# Fitting a helical minibinder to a fungal SRPBCC domain protein

The site on this target, an SRPBCC domain-containing protein from Xylariales, posed a mixed chemical problem. Hydrophobic side chains from strands, loops and helices lay beside positively charged ones, so a binder had to cover greasy surface without burying unpaired charges. No lab measurements were made: every structure and effect described here was computed.

Target sequence: MGQSQSLSTQIEIAATPETFLDFQRYKEWHQTFSITSLDPGKQPMDLKPGDRLEVDIKGFSFKSTVVENSPECFQWLGSVPVLFHGAHQFHFSHSQETPGGTTLVQKEDFTGLLAFMMRPGWRMEKQSRENFNALNRDLKAAAEKVAS

Starting binder sequence: DREERRDLEEQLVRSLKVWIHIVEEDLEEDRREDRRGDRRSDREREFEYELLEILKKFRRLLKKHKDKGGDSDDFEEAVRDFRKAIRELAKRYQ

Here is the predicted structure of the unmutated complex.
């Protein structure tokens, strides 16, 4: 029996969705979260489903697999059989609220035996939500700086 | 297949190290918050202590299995026992 949970956050960014295609820039402006291609010659826009990444969160590194890399969505799957699967997603859409801007939805779908640790309102879920929102704010600041 | 099982076992041991660290750090932060008068519920704390014990037991069983040369039946039994323990924990804290 699998457990499933979902965590979703949202932020408005005054910059076009194209600003977010270069995932290597996450490392340059977020000290606790980074994404590195396991193919050192591959550019972020060239990543395809099945390509491998190394993701580092607060000094803990794990390997992930790209699921989608399009102008509207960047998604990877972090997987540890039995214990935990996390489908981490960034959705970029043209904003209905911010003219010329982006609505960013950062979401993760958790499955596996440990996924129930992410139940709404529990400390682990709250901490993860705070981490997602911190990244959202850093992405917003960086993207709006470039756009201005 | 023996190579696939060894790869899975190594993956699990590495992941358990990470999860144990995460839960230990969360419990340590809870102790600091408790001393400052900010606290989580007793229920969440009890859950994390029980989870930590289950994770540590599973890690010990995997290391013992590896040290003794590995038998597929022993590994599968350890995984089965872990799954059962986690499911029972989740039911108690639903």
């Amino acid at each position: 029996m699998g457990q499933s949970q979902s965590l979703s956050t949202q932020i408005e960014i005054a910059a076009t969705p194209e600003t977010f295609l270069d995932f290597q820039r996450y490392k340059e402006w977020h000290q606790t979260f980074s994404i590195t291609s396991l193919d050192p010659g591959k550019q972020p826009m060239d990543l395809k489903p099945g390509d491998r990444l190394e993701v580092d969160i607060k000094g803990f590194s794990f390997k992930s697999t790209v699921v989608e890399n399009s102008p509207e969505c960047f998604q990877w799957l972090g997987s540890v059989p039995v214990l935990f699967h996390g489908a981490h997603q960034f959705h970029f859409s043209h904003s209905q609220e911010t003219p010329g801007g982006t609505t960013l939805v950062q979401k993760e779908d958790f499955t596996g035996l440990l996924a129930f640790m992410m139940r709404p309102g529990w400390r682990m879920e709250k901490q993860s939500r705070e981490n997602f929102n911190a990244l959202n704010r850093d992405l917003k600041a960086a993207a709006e700086k470039v756009a201005s | 297949d023996r190579e696939e099982r060894r790869d899975l076992e190594e993956q699990l041991v590495r992941s358990l190290k990470v999860w144990i660290h995460i839960v230990e750090e969360d419990l340590e932060e809870d102790r600091r918050e408790d001393r400052r008068g900010d606290r989580r519920s007793d229920r969440e704390r009890e859950f994390e202590y029980e989870l930590l014990e289950i994770l540590k037991k599973f890690r010990r069983l995997l290391k013992k299995h590896k040290d003794k040369g590995g038998d597929s039946d022993d590994f599968e039994e350890a995984v089965r026992d872990f799954r059962k323990a986690i499911r029972e924990l989740a039911k108690r804290y639903q």

The binder had 94 residues and three helices. Each variant was made from, and compared with, the best design up to that point, called the parent sequence. All mutations were in the binder.

Variant 1. Changing glutamate 48 to methionine and arginine 83 to valine strengthened the modelled interaction. In helix 2, Glu48 had only grazed target Met124, whereas methionine settled against target Met117. In helix 3, valine brushed target Val82 and Leu113, on which the arginine had rested. Removing charges from hydrophobic surroundings may have helped, though neither mutation was tested alone. Both entered the parent sequence.

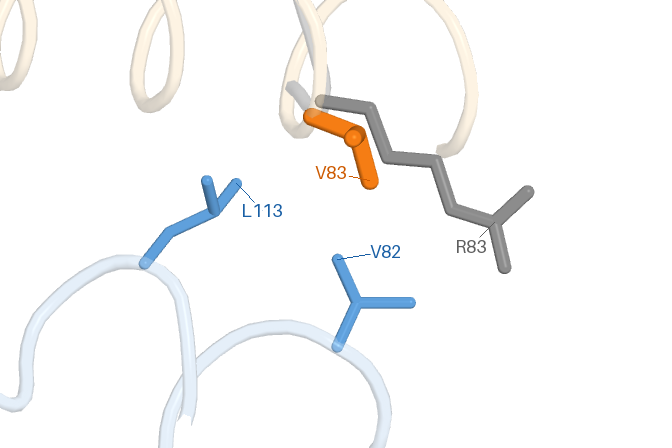
Arginine 83 to valine near target Val82 and Leu113, with the old side chain gray, the new one orange and target residues blue. Throughout, dashed lines are the polar contacts of just the one model drawn; a bond that most other predictions lack is treated as absent in the text.

Variant 2. Arginine 40 to leucine left predicted affinity essentially unchanged. This loop residue still lay against target Arg123, now without the repulsion of like charges. The salt bridge to Arg123 passed from binder Glu33 to Glu29, and binder Ile22 lost target Met124, perhaps offsetting any benefit. The parent sequence stayed.

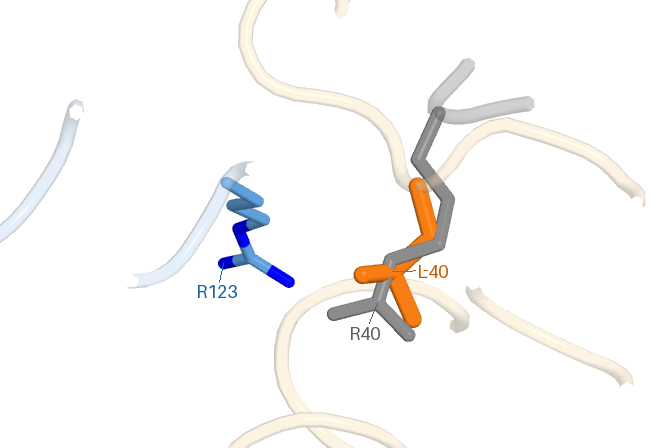
Arginine 40 to leucine beside target Arg123.

Variant 3. With glutamate 25 to methionine and isoleucine 86 to arginine, the binder was predicted to bind much more weakly. Position 25, in helix 1, had no stable contact either way. Ile86, in helix 3, had nestled among target Leu83, Leu113 and Leu114. Arginine hydrogen-bonded to the Leu113 backbone and reached target Phe116, but left the other leucines as the binder shifted. A charge probably suited this cluster poorly.

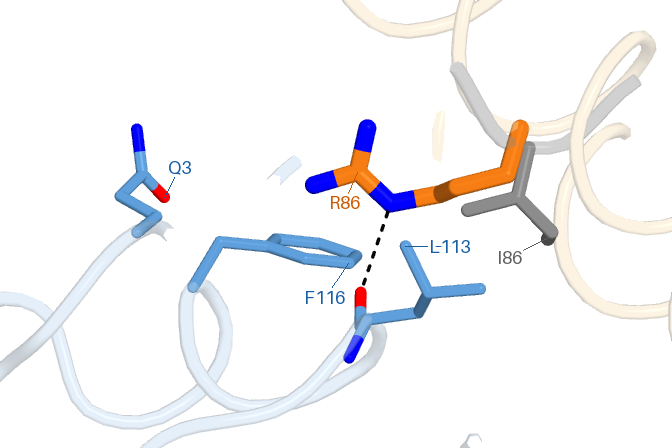
Isoleucine 86 to arginine with target Gln3, Leu113 and Phe116.

Variant 4. Arginine 87 to valine brought a predicted loss. Both side chains lay against target Leu113 from helix 3, so the contacts offered no clear explanation.

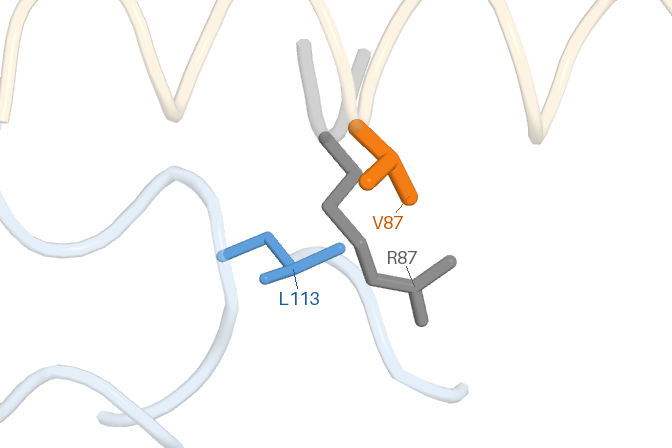
Arginine 87 to valine beside target Leu113.

Variant 5. Arginine 14 to isoleucine came out level in the prediction. It removed a positive charge in helix 1 from beside target Lys63, but isoleucine found no lasting partner. That repulsion had apparently cost little, and the mutation was not kept.

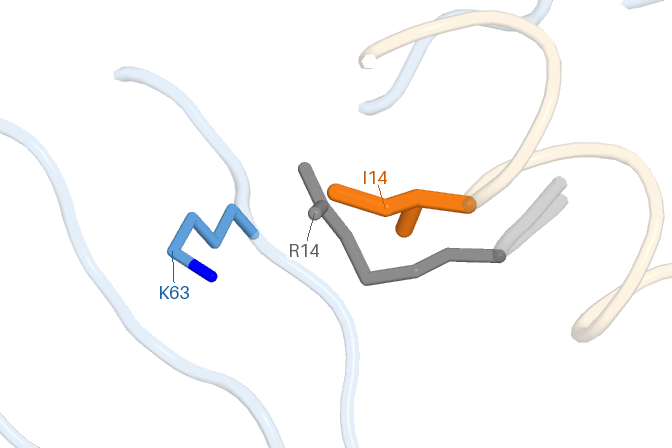
Arginine 14 to isoleucine near target Lys63.

Variant 6. Predicted affinity was far lower after arginine 14 to lysine and glutamate 44 to leucine. Lysine only skimmed target Ser61. Glu44, in helix 2, had leaned on target Trp122 and hydrogen-bonded to the backbone of target Arg123; leucine kept the packing but could not form the bond. Since position 14 had tolerated isoleucine, Leu44 was the likelier cause.

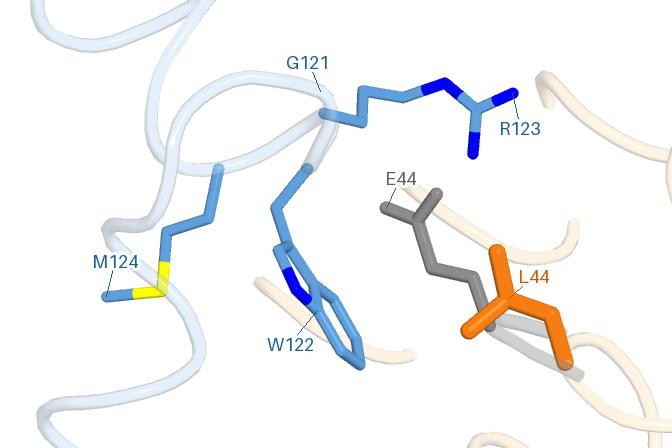
Glutamate 44 to leucine with target Gly121, Trp122, Arg123 and Met124.

Variant 7. Glutamate 33 to glutamine, with glutamate 44 to serine, produced a large predicted loss. The pair removed the acids behind a loop salt bridge and a backbone hydrogen bond, both to target Arg123. The complex could not be modelled reliably, so the new contacts were unknown.

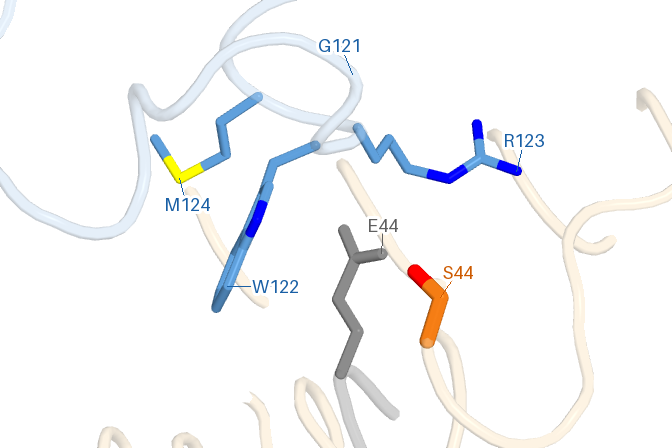
Glutamate 44 to serine with target Gly121, Trp122, Arg123 and Met124.

Variant 8. The modelled interaction got weaker with glutamine 11 to alanine and isoleucine 86 to tyrosine. In helix 1, alanine gave up a hydrogen bond to the backbone of target Ser79 and offered no replacement. Tyrosine touched target Met1 and Leu113 but left Leu83 and Leu114, suggesting that its ring fitted the cluster poorly. Either mutation could have contributed.

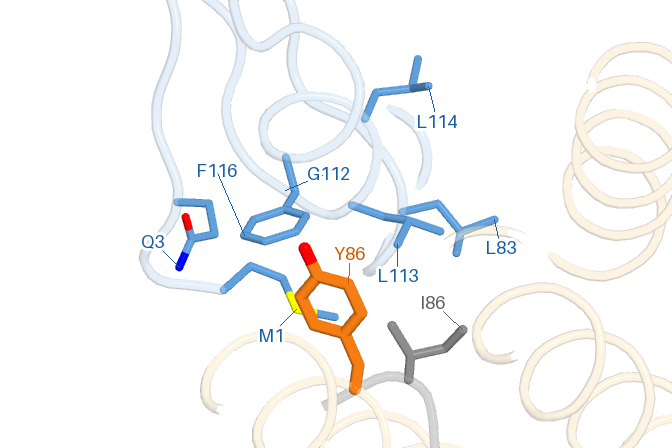
Isoleucine 86 to tyrosine among target residues including Met1, Leu83, Leu113 and Leu114.

Variant 9. Glutamate 25 to lysine and glutamate 44 to tyrosine made little predicted difference. Lysine grazed target Lys58, while tyrosine lay against target Arg123 without the old hydrogen bond. The binder shifted, and helix 1 gained contacts with target Pro81 and Val82, which may have compensated. Glu44 was thus replaceable in this setting, though the parent sequence retained it.

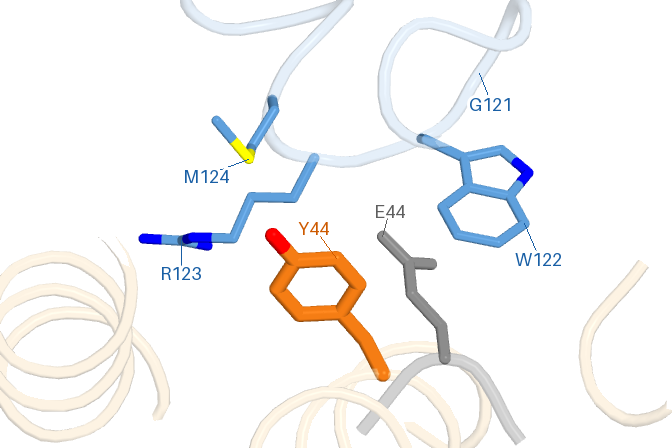
Glutamate 44 to tyrosine with target Gly121, Trp122, Arg123 and Met124.

Variant 10. Alanine 90 to leucine came out far ahead in the prediction. Both residues met target Phe116 from helix 3, but leucine presumably covered more of the ring. The binder also repositioned: its Leu8 reached target Pro81, its Trp19 reached target Leu83, and its Arg14 hydrogen-bonded to the backbone of target Ser61. Some contacts were lost, including the salt bridge from binder Asp26 to target Arg123. This became the parent sequence.

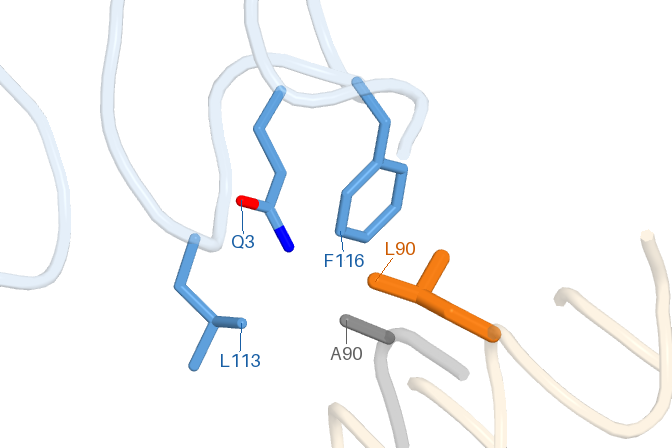
Alanine 90 to leucine with target Gln3, Leu113 and Phe116.

Variant 11. Leucine 51 to tyrosine and leucine 90 to tryptophan greatly weakened the modelled interaction. The leucines, in helices 2 and 3, had both pressed on target Phe116. Larger rings may have crowded it, but no trustworthy arrangement emerged to show this.

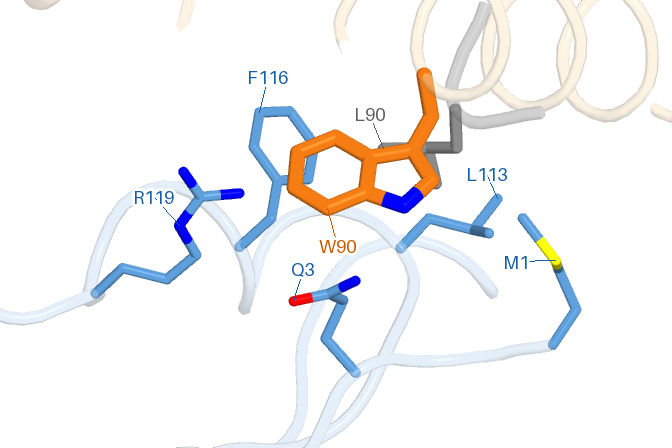
Leucine 90 to tryptophan among target residues including Leu113, Phe116 and Arg119.

Variant 12. Predicted affinity held steady with glutamate 29 to aspartate and valine 83 to isoleucine. The shorter acid in helix 1 still formed a salt bridge with target Arg123, and isoleucine added target Val82 to its Leu113 contact. Both preserved the existing chemistry, and neither was adopted.

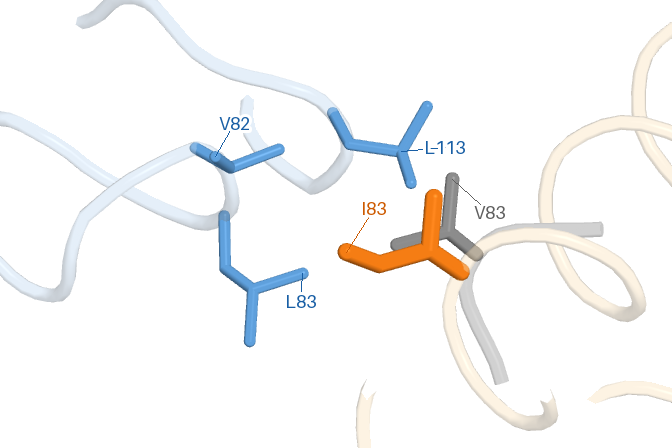
Valine 83 to isoleucine with target Val82, Leu83 and Leu113.

Variant 13. Arginine 35 to lysine and leucine 51 to asparagine fell far behind in the prediction. Loop position 35 had no consistent partner before or after. Asparagine lost the leucine's hold on target Phe116 and only brushed target Leu114 and Met117 as the binder moved. A polar amide on this hydrophobic patch was the probable cause.

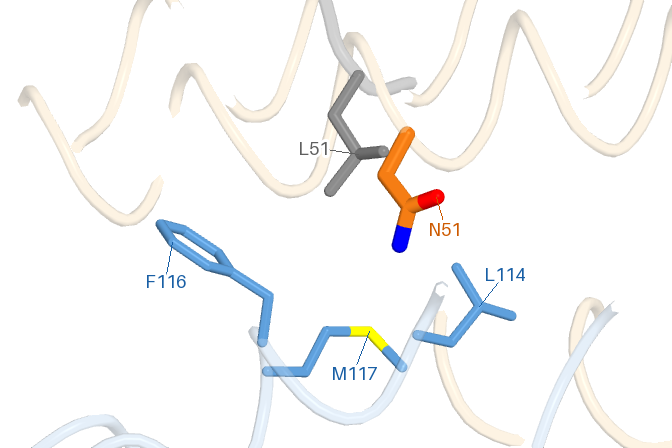
Leucine 51 to asparagine with target Leu114, Phe116 and Met117.

Variant 14. Tryptophan 19 to alanine, with phenylalanine 47 to methionine, lowered predicted affinity sharply. From helix 1, Trp19 had spanned target Leu83, Phe84, Leu114, Met117 and Met124; alanine scarcely reached the leucines, and the binder shifted. Methionine in helix 2 retained the contacts with target Phe116 and Trp122, so losing the broad indole ring probably mattered more.

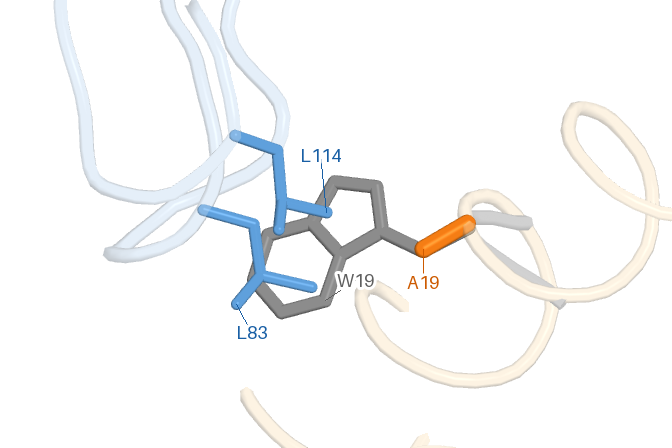
Tryptophan 19 to alanine near target Leu83 and Leu114.

Variant 15. Aspartate 7 to alanine and valine 83 to alanine gave neither a predicted gain nor a loss. Asp7, in helix 1, had hardly touched target Lys63, and Ala83 kept only a faint contact with target Leu113. Both positions seemed peripheral, and the parent sequence stood.

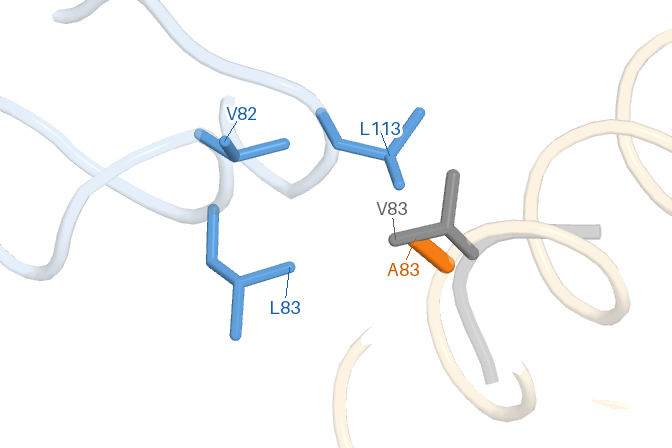
Valine 83 to alanine with target Val82, Leu83 and Leu113.

Variant 16. The binder carrying glutamine 11 to leucine and isoleucine 22 to alanine was predicted to bind more tightly. Leucine traded the hydrogen bond to target Ser79 for packing on target Val80, which binder Leu12 and Trp19 now also reached. Ala22 still met target Arg123 and Met124, and its smaller size may have let helix 1 settle closer. The effects could not be separated, and both mutations joined the parent sequence.

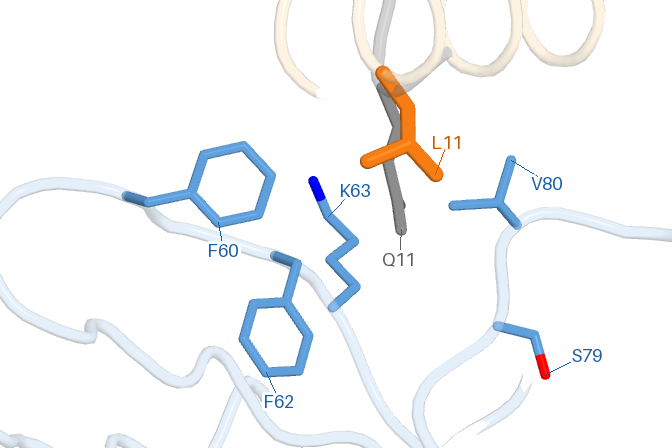
Glutamine 11 to leucine among target residues including Phe60, Ser79 and Val80.

Variant 17. Arginine 39 to phenylalanine had no appreciable predicted effect and was set aside. Neither side chain at this loop position engaged the target steadily.

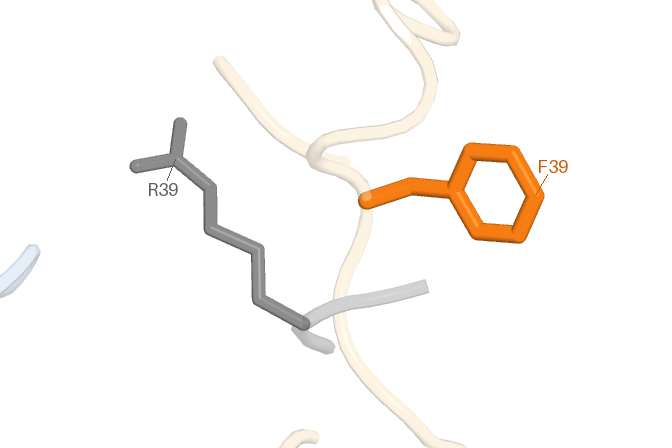
Arginine 39 to phenylalanine, with no target residue close enough to draw.

Variant 18. The modelled interaction was about as strong after valine 83 to isoleucine and glutamine 94 to methionine. Isoleucine kept the contact with target Leu113, while methionine at the binder's end merely grazed target Met1. Little useful surface seemed to be added, and neither was kept.

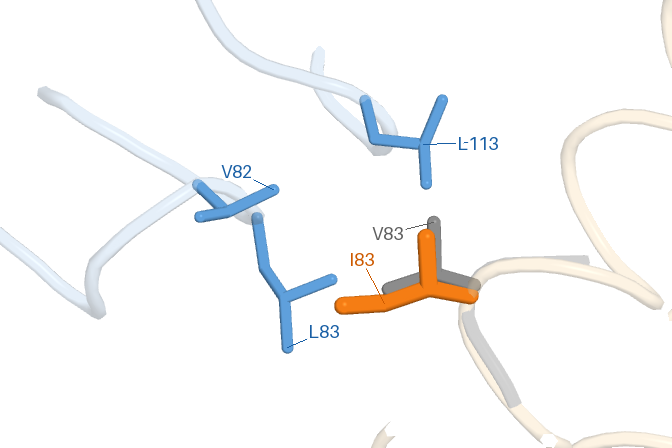
Valine 83 to isoleucine beside target Val82, Leu83 and Leu113.

Variant 16 was the best design overall, far ahead of the start in the prediction and with a confidently modelled interface. It carried Leu11, Ala22, Met48, Val83 and Leu90.

Final binder sequence: DREERRDLEELLVRSLKVWIHAVEEDLEEDRREDRRGDRRSDREREFMYELLEILKKFRRLLKKHKDKGGDSDDFEEAVRDFVKAIRELLKRYQ

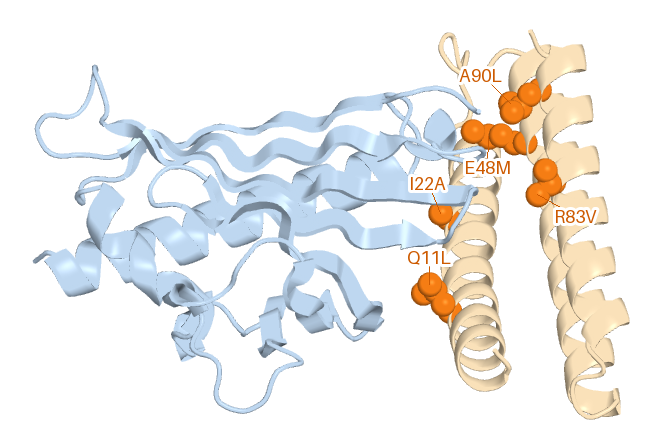
The final complex, with the target pale blue, the binder pale orange and side chains that differed from the start as orange spheres.

For this target, the predictions favored a closely fitted hydrophobic core. Its apparent anchors were a broad aromatic residue at binder position 19, an aliphatic one at 86 against target Leu113 and Leu114, and leucines at 51 and 90 on target Phe116. Leucine 90 was the only gain traced to a single mutation. Leucine at 11, alanine at 22 and methionine at 48 were favored as parts of pairs, while position 83 accepted alanine, valine or isoleucine.

At the polar edge, the favored design kept an acid at binder position 29 for target Arg123 and Lys126, and Glu44 hydrogen-bonded to target Trp122, although a variant with tyrosine at 44 held level. The predictions argued against charged or polar residues in the core, shrinking Trp19, large rings at 51, 86 or 90, and leucine or serine at 44, all on evidence from paired mutations. Valine at 87 was disfavored on its own, and merely removing like charges at 14 or 40 brought no predicted gain.